Mutations at a nanobody's interface with 6-carboxy-5,6,7,8-tetrahydropterin synthase

A lone proline marked the site studied on 6-carboxy-5,6,7,8-tetrahydropterin synthase from Lactobacillaceae. It lay in a loop with two aspartates, beside helices bearing both nonpolar and acidic side chains.

Target sequence: MSNKVLTYRLRTFINATHAVRWQGVQGVAHPHTWELILDIQPMTYPQPMKFEDIETVINDSIAVFSGEFLNTVAPFDDINPTLENFAEVLFDILTTALLKISCQLLDLSVGESPTRFINIALAQD

Starting nanobody sequence: QLQLVESGGGLVQAGGSMRLSCAASRNIFLLRMGWHRQAPGKQRELVAKIFLKFIKYADSVKGRFTISRDNTKNTVYLQMNSLKVEDTAVYYCAAFNFLTGDYYWGQGTQVTVSS

Folding the sequences together gives this model.
Amino acid sequence: MSNKVLTYRLRTFINATHAVRWQGVQGVAHPHTWELILDIQPMTYPQPMKFEDIETVINDSIAVFSGEFLNTVAPFDDINPTLENFAEVLFDILTTALLKISCQLLDLSVGESPTRFINIALAQD
Amino acid sequence: QLQLVESGGGLVQAGGSMRLSCAASRNIFLLRMGWHRQAPGKQRELVAKIFLKFIKYADSVKGRFTISRDNTKNTVYLQMNSLKVEDTAVYYCAAFNFLTGDYYWGQGTQVTVSS
Repeated sequence: MSNKVLTYRLRTFINATHAVRWQGVQGVAHPHTWELILDIQPMTYPQPMKFEDIETVINDSIAVFSGEFLNTVAPFDDINPTLENFAEVLFDILTTALLKISCQLLDLSVGESPTRFINIALAQD
Repeated sequence: QLQLVESGGGLVQAGGSMRLSCAASRNIFLLRMGWHRQAPGKQRELVAKIFLKFIKYADSVKGRFTISRDNTKNTVYLQMNSLKVEDTAVYYCAAFNFLTGDYYWGQGTQVTVSS
């Protein structure tokens, strides 16, 4: 009981195209359905939260990328839109958005395909 | 809405150092913050910008200038070392909210580097 932690796991998607830059030169554009998997710890525990409320916050915070060519959308008009950089930007955007509803993002996985994921997690002690 | 106030400018001797500050009236964490400068008779140019952990410098200032921020104070800094006469300009703080598309500019602060 006292040594258990409740987390919510949510999945969402971003349809977006990107082209990785090589030494500043834009490479081939690739469309992806980017898969996001979030592990979220509510600060309101034991008060339950509705999935829909959390989902709304998530989807609103990332909507700017949906249907876009990432290379033309800030911050990727400047930052190289690699899987790693996209995941790091998404982690910070989602962390900020979820804190507004008293939720901590613990873990984010971002996939450019079913077989290629990167994971960003908070270091915990 | 968002107000930006620069401070720290003034007169400095070539080879010297100076730190500019830009205080924002609201949270800056998800804003792309930057410093631009405009020398007499020249177009405004980017000096440095910061968004989250991502930083970019103009080639003319790399290794001499450092941009940083303090999110708890909603303040962005520009540490300018090894100043040259060519660095003489009005320095402007800028903020870009990529979620809304809004740009914000400060009033500018004069930096004069004497030889």

All structures and effects came from comparing predicted complexes, and none was measured. Each variant was made from the best nanobody so far, called the reference, and judged against it.

The first variant had isoleucine in place of Leu52, a CDR2 residue that rested against target Val89 and Asp92. It was less likely to bind, by the model, and was dropped. No reliable pose emerged, so contacts could not explain the effect of so modest a change in branching.

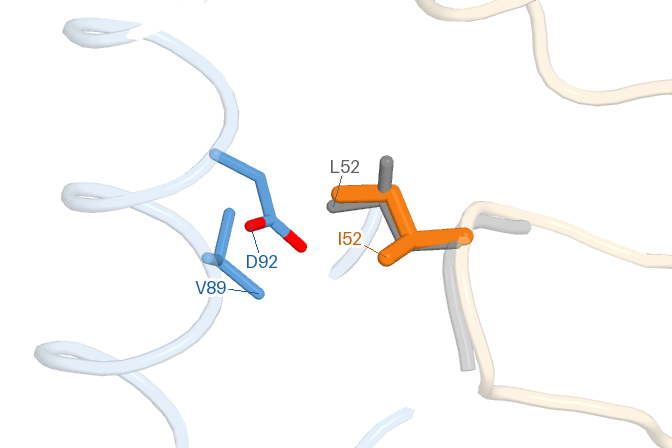
Isoleucine in place of Leu52 near target Val89 and Asp92, with the old side chain gray, the new one orange and target residues blue. Here and below, any dashes link polar atoms that lie close in one sampled model; the discussion ignores those that don't recur across predictions.

Next came tyrosine in place of Phe29, which touched target Asp92 from CDR1, and tryptophan in place of Phe54, which met target Ile79, Asn85 and Val89 from CDR2. The predicted gain was large, and this variant became the reference. Both rings kept their partners, and Tyr29 added a hydrogen bond to Asp92. Binder Leu30 also reached Asp92, and binder Phe51 reached Ile79. The new hydroxyl and the broader ring may both have helped, but their effects were not separated.

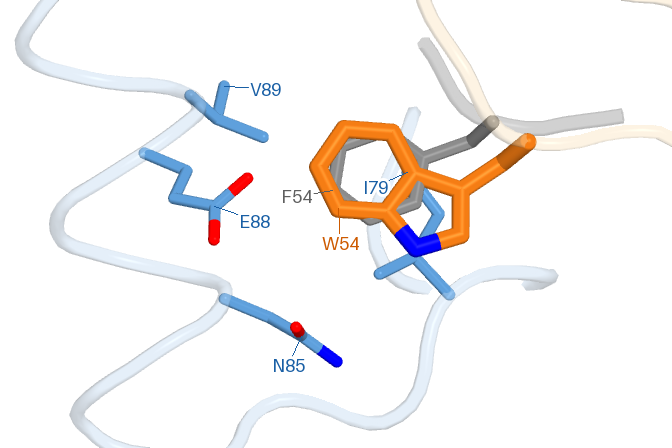
Tryptophan in place of Phe54, with target Ile79, Asn85, Glu88 and Val89.

Histidine in place of Lys49 altered a CDR2 residue that formed a salt bridge with target Asp78. The mutation was computed to be favorable and was carried forward. His49 lay against Asp78 and hydrogen-bonded to it, while binder Lys56 gained a salt bridge to that aspartate and binder Arg32 lost one. The shorter side chain may have let these neighbors settle better around the acid.

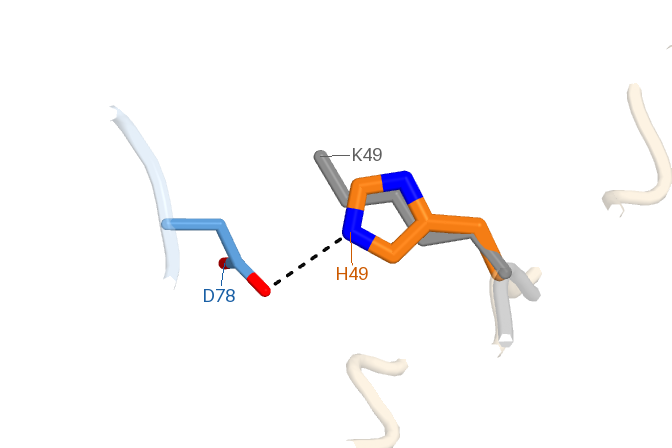
Histidine in place of Lys49, beside target Asp78.

In CDR3, phenylalanine was tried in place of Leu99, which only grazed target Ser61, Val64 and Ile93. A predicted loss left the reference unchanged. Phe99 and binder Leu30 both came into contact with Ile93, so the contacts offered no clear explanation. A second ring may have fitted awkwardly beside binder Phe98.

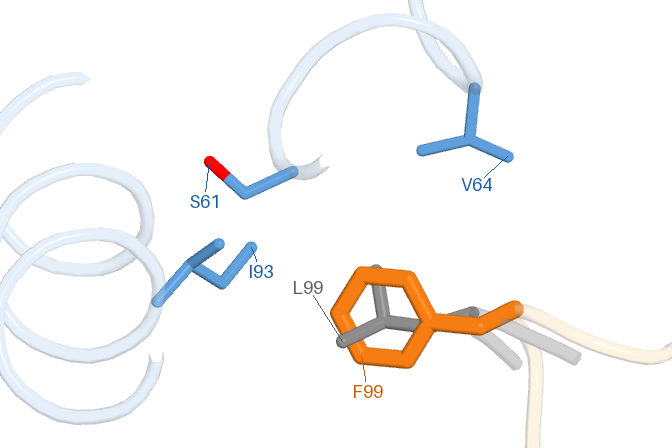
Phenylalanine in place of Leu99, with target Ser61, Val64 and Ile93.

Another variant combined glycine in place of Leu30, glutamate in place of Arg32 and glycine in place of Phe51. In CDR1, Leu30 touched target Asp92 and Thr96, and Arg32 formed a salt bridge with target Asp77; in CDR2, Phe51 covered target Pro75, Ile79 and Val89. The model rated it far less likely to bind, and it was discarded. Its pose was uncertain. The glycines probably removed useful nonpolar surface, and glutamate may have been repelled by the acidic loop.

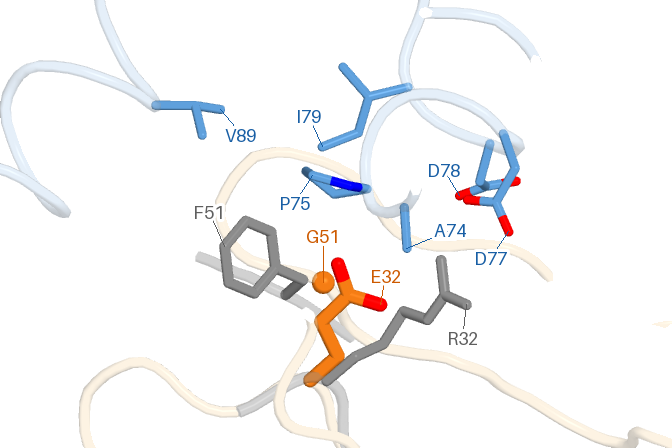
Glutamate in place of Arg32 and glycine in place of Phe51, overlaid on the reference pose near target Pro75, Asp77, Ile79 and Val89.

Histidine in place of Arg32 and leucine in place of Phe51 were then joined by tyrosine in place of Phe98, whose ring met target Ala74, Pro75 and Ile93 from CDR3. This set was computed to be strongly unfavorable and was not kept. The nanobody could not be placed reliably. A weakened charge pair, a smaller side chain over the proline or a hydroxyl in a nonpolar patch could each have contributed.

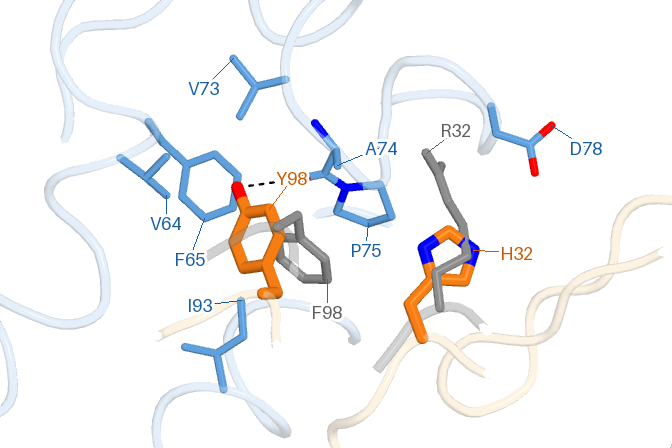
Tyrosine in place of Phe98 and histidine in place of Arg32, near target Ala74, Pro75, Asp78 and Ile93.

Phenylalanine in place of Arg32, the partner of target Asp77, was tested alone. The result was a large predicted loss, and the reference stood. Although no dependable pose was found, this single mutation suggested that the acidic loop called for arginine's positive charge or long reach.

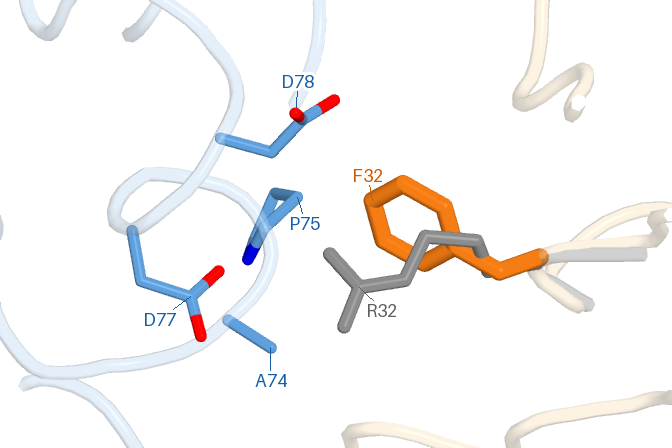
Phenylalanine in place of Arg32, with target Ala74, Pro75, Asp77 and Asp78.

The next variant carried arginine in place of Lys53, valine in place of Thr100 and threonine in place of Tyr103. Lys53 in CDR2 formed a salt bridge with target Glu88, whereas the two CDR3 residues had no lasting target contact. The model found it more likely to bind, and it became the reference. Arg53 kept the bridge, lay against Glu88 and hydrogen-bonded to target Asn85. Binder Trp54 now reached Glu88, and binder Leu30 reached target Ile93. Arginine's broad guanidinium group, able to serve two partners, was the likeliest cause, although Val100 and Thr103, still without steady contacts, could have acted indirectly.

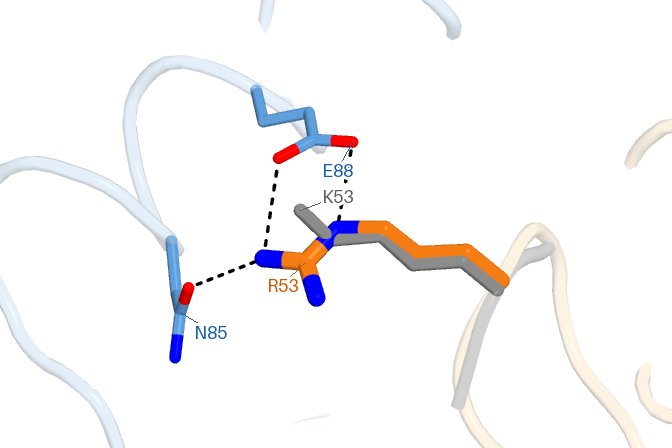
Arginine in place of Lys53, with target Asn85 and Glu88.

Lysine in place of His49 was combined with methionine in place of Phe98 and phenylalanine in place of Leu99. His49 hydrogen-bonded to target Asp78, Phe98 touched target Ala74, Pro75 and Ile93, and Leu99 shared Ile93. Predicted binding was about level, so the reference was retained. Lys49 and binder Arg32 both formed salt bridges with Asp78, Met98 traded Ile93 for target Phe65, and Phe99 spanned target Val64 and Ile93. One workable arrangement had apparently replaced another.

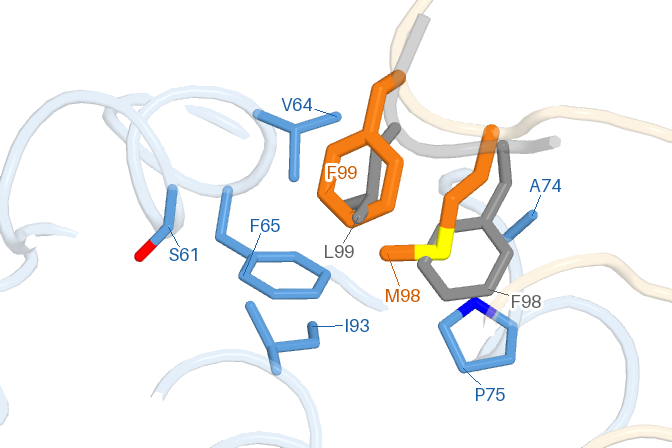
Methionine in place of Phe98 and phenylalanine in place of Leu99, near target Val64, Phe65, Ala74, Pro75 and Ile93.

Tyrosine in place of His49, next to target Asp78, was paired with methionine in place of Phe98, over target Pro75. The pair brought a large predicted loss and was set aside. There was no trustworthy pose, but since Met98 had just been tolerated, the bulk of tyrosine near Asp78 was a plausible contributor.

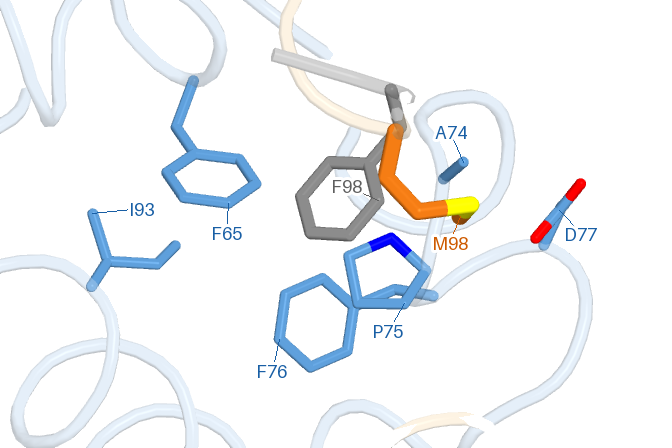
Methionine in place of Phe98, overlaid on the reference pose near target Phe65, Ala74, Pro75 and Ile93.

Tyrosine in place of Phe96, a CDR3 residue touching target Ala74, accompanied methionine in place of Phe98 and phenylalanine in place of Leu99, both neighbors of target Ile93. The combination was computed to be roughly neutral and was not adopted. Tyr96 stayed on Ala74 with no new hydrogen bond, suggesting that its hydroxyl added little. Met98 again exchanged Ile93 for target Phe65, while Phe99 covered target Val64 and Ile93.

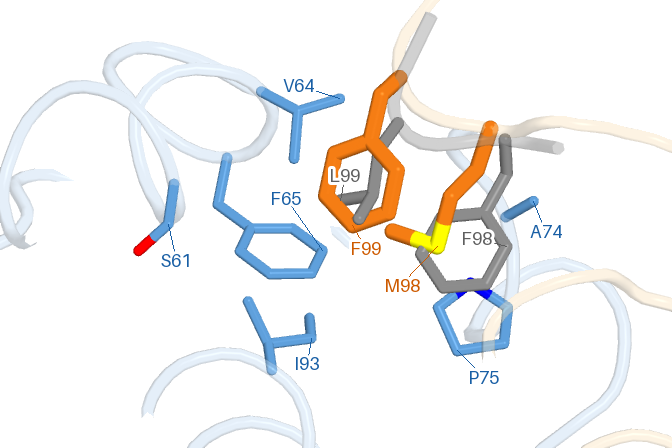
Methionine in place of Phe98 and phenylalanine in place of Leu99, beside target Val64, Phe65, Pro75 and Ile93.

Methionine in place of Phe98 and phenylalanine in place of Leu99 were then tried by themselves on the same nonpolar patch. By the model, binding was about as likely as before, and the reference remained. Met98 touched target Phe65, Ala74 and Pro75, and Phe99 touched target Ile93. The ring seemed able to move along by one position. Comparison also implied that Lys49 and Tyr96 had each made little difference alongside this pair.

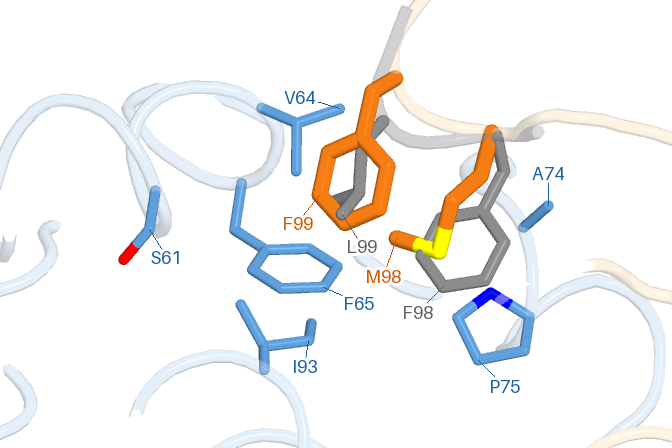
Methionine in place of Phe98 and phenylalanine in place of Leu99, with target Phe65, Ala74, Pro75 and Ile93.

A further variant had lysine in place of Arg53, phenylalanine in place of Trp54 and tyrosine in place of Phe96. Arg53 and Trp54 shared target Asn85 and Glu88, Trp54 also covered target Ile79 and Val89, and Phe96 met target Ala74. It was far less likely to bind, by the model, and was rejected. Lys53 held only the salt bridge and Phe54 lost Glu88 and Val89, while Tyr96 kept Ala74. The reduced CDR2 contact probably accounted for the decline.

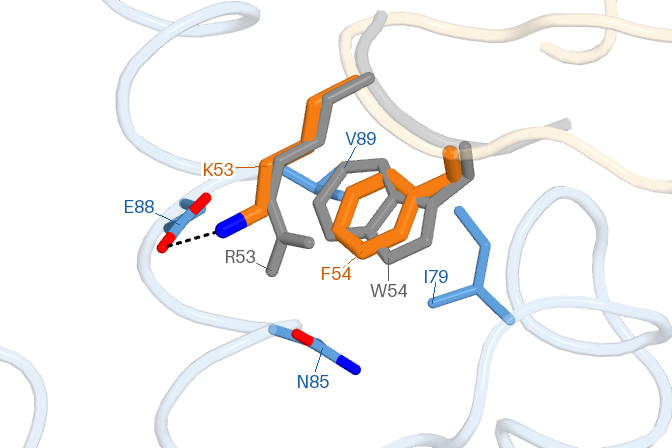
Phenylalanine in place of Trp54 and lysine in place of Arg53, with target Ile79, Asn85, Glu88 and Val89.

Tyrosine in place of Phe96 and methionine in place of Phe98 changed both rings that touched target Ala74. This was computed to be unfavorable, and neither mutation was kept. Both positions retained their partners, leaving the loss unexplained by contacts. The same pair had been neutral with Phe99, which suggested that the patch preferred a ring at either binder position 98 or 99.

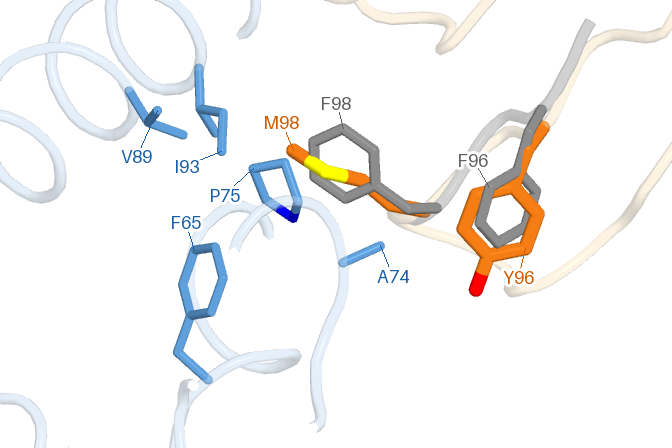
Methionine in place of Phe98 and tyrosine in place of Phe96, near target Ala74, Pro75 and Ile93.

Valine in place of Leu30 and phenylalanine in place of Lys56 came with methionine in place of Phe98 on the nonpolar patch. Leu30 touched target Asp92, Ile93 and Thr96, and Lys56 in CDR2 formed a salt bridge with target Asp78. A large predicted loss ruled the variant out. Val30 and Met98 both lost Ile93, and Phe56 found no stable partner, although binder Arg32 gained a bridge to Asp78. Uncovering Ile93 and removing a positive charge may both have mattered.

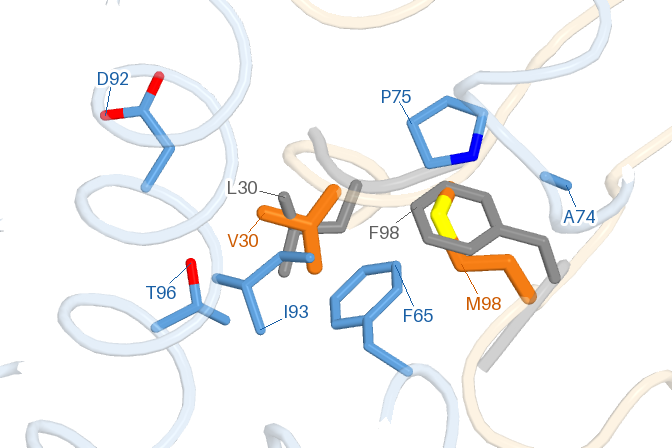
Methionine in place of Phe98 and valine in place of Leu30, near target Pro75, Asp92, Ile93 and Thr96.

Lysine in place of His49, lysine in place of Arg53 and asparagine in place of Lys56 altered the polar contacts with target Asp78, Asn85 and Glu88. Binding became less likely in the model, and the reference held. Both new lysines formed salt bridges, as did binder Arg32 with Asp78, but Asn56 only brushed that aspartate. The hydrogen bond to Asn85 disappeared, and binder Trp54 lost Glu88. Charge pairing apparently did not make up for the lost close contacts.

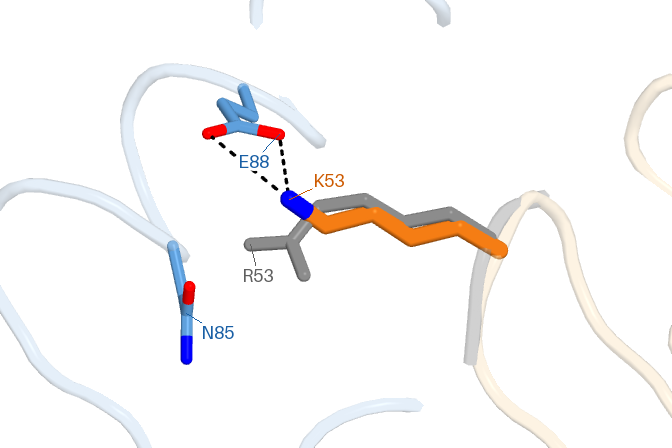
Lysine in place of Arg53, with target Asn85 and Glu88.

Three leucines were changed together, with isoleucine in place of Leu30, tryptophan in place of Leu52 and isoleucine in place of Leu99. Between them they had touched target Asp92, Ile93 and Thr96. The variant was computed to be highly unfavorable and went no further. Its position on the target was unresolved. Tryptophan may have crowded the helix, and the isoleucines may have fitted it less well.

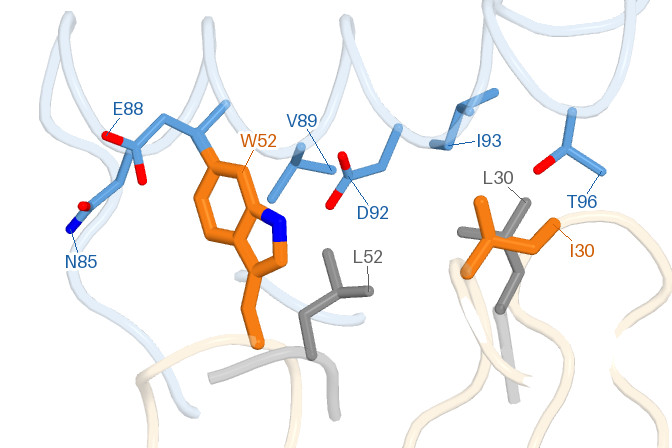
Isoleucine in place of Leu30 and tryptophan in place of Leu52, near target Val89, Asp92, Ile93 and Thr96.

Phenylalanine in place of Trp54 was combined with asparagine in place of Lys56 and phenylalanine in place of Leu99. Trp54 covered target Ile79, Asn85, Glu88 and Val89, Lys56 paired with target Asp78, and Leu99 met target Ile93. The predicted loss was large, and the reference was kept. Phe54 again lost Glu88 and Val89, Asn56 replaced the salt bridge with a hydrogen bond, and Phe99 stayed on Ile93. The smaller ring at 54, the missing charge and the adjacent CDR3 rings could all have contributed.

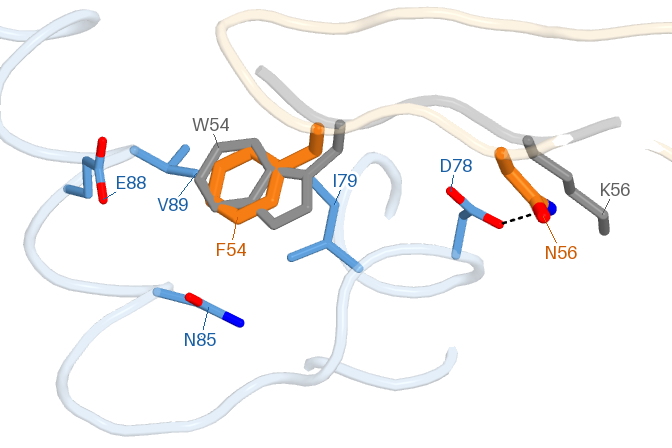
Phenylalanine in place of Trp54 and asparagine in place of Lys56, with target Asp78, Ile79, Asn85, Glu88 and Val89.

The best design overall was the eighth variant, which differed from the start by Tyr29, His49, Arg53, Trp54, Val100 and Thr103. It had a confidently modelled interface and was predicted to be far more likely to bind than the starting nanobody.

Final sequence: QLQLVESGGGLVQAGGSMRLSCAASRNIYLLRMGWHRQAPGKQRELVAHIFLRWIKYADSVKGRFTISRDNTKNTVYLQMNSLKVEDTAVYYCAAFNFLVGDTYWGQGTQVTVSS

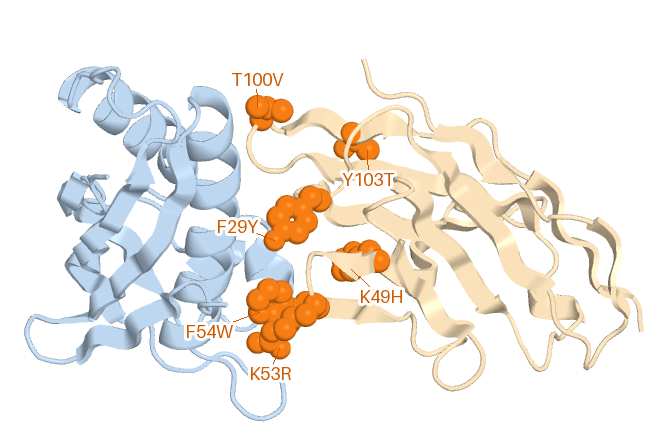
The final complex, with the target pale blue, the binder pale orange and side chains that differ from the start as orange spheres.

The predictions favored a binder that met the target's acids with positive charges and hydrogen-bond donors: Arg32 for target Asp77, His49 and Lys56 for target Asp78, Arg53 for target Glu88 and nearby Asn85, and Tyr29 for target Asp92. Histidine's advantage over lysine at 49 depended on the surrounding mutations. For nonpolar contact they favored aromatic Phe51 and Trp54 over target Ile79 and Val89, leucines at 30 and 52 along the helix bearing Asp92, Phe96 and Phe98 at the target's Ala74 and Pro75, and Leu99 on target Ile93. Methionine at 98 was tolerated only alongside phenylalanine at 99.

Single mutations argued against phenylalanine at binder position 32, isoleucine at 52 and phenylalanine at 99 beside Phe98. Less directly, the combined mutations suggested avoiding smaller side chains at 30, 51 and 54, bulky rings at 49 and 52, and any loss of positive charge at 32 or 56.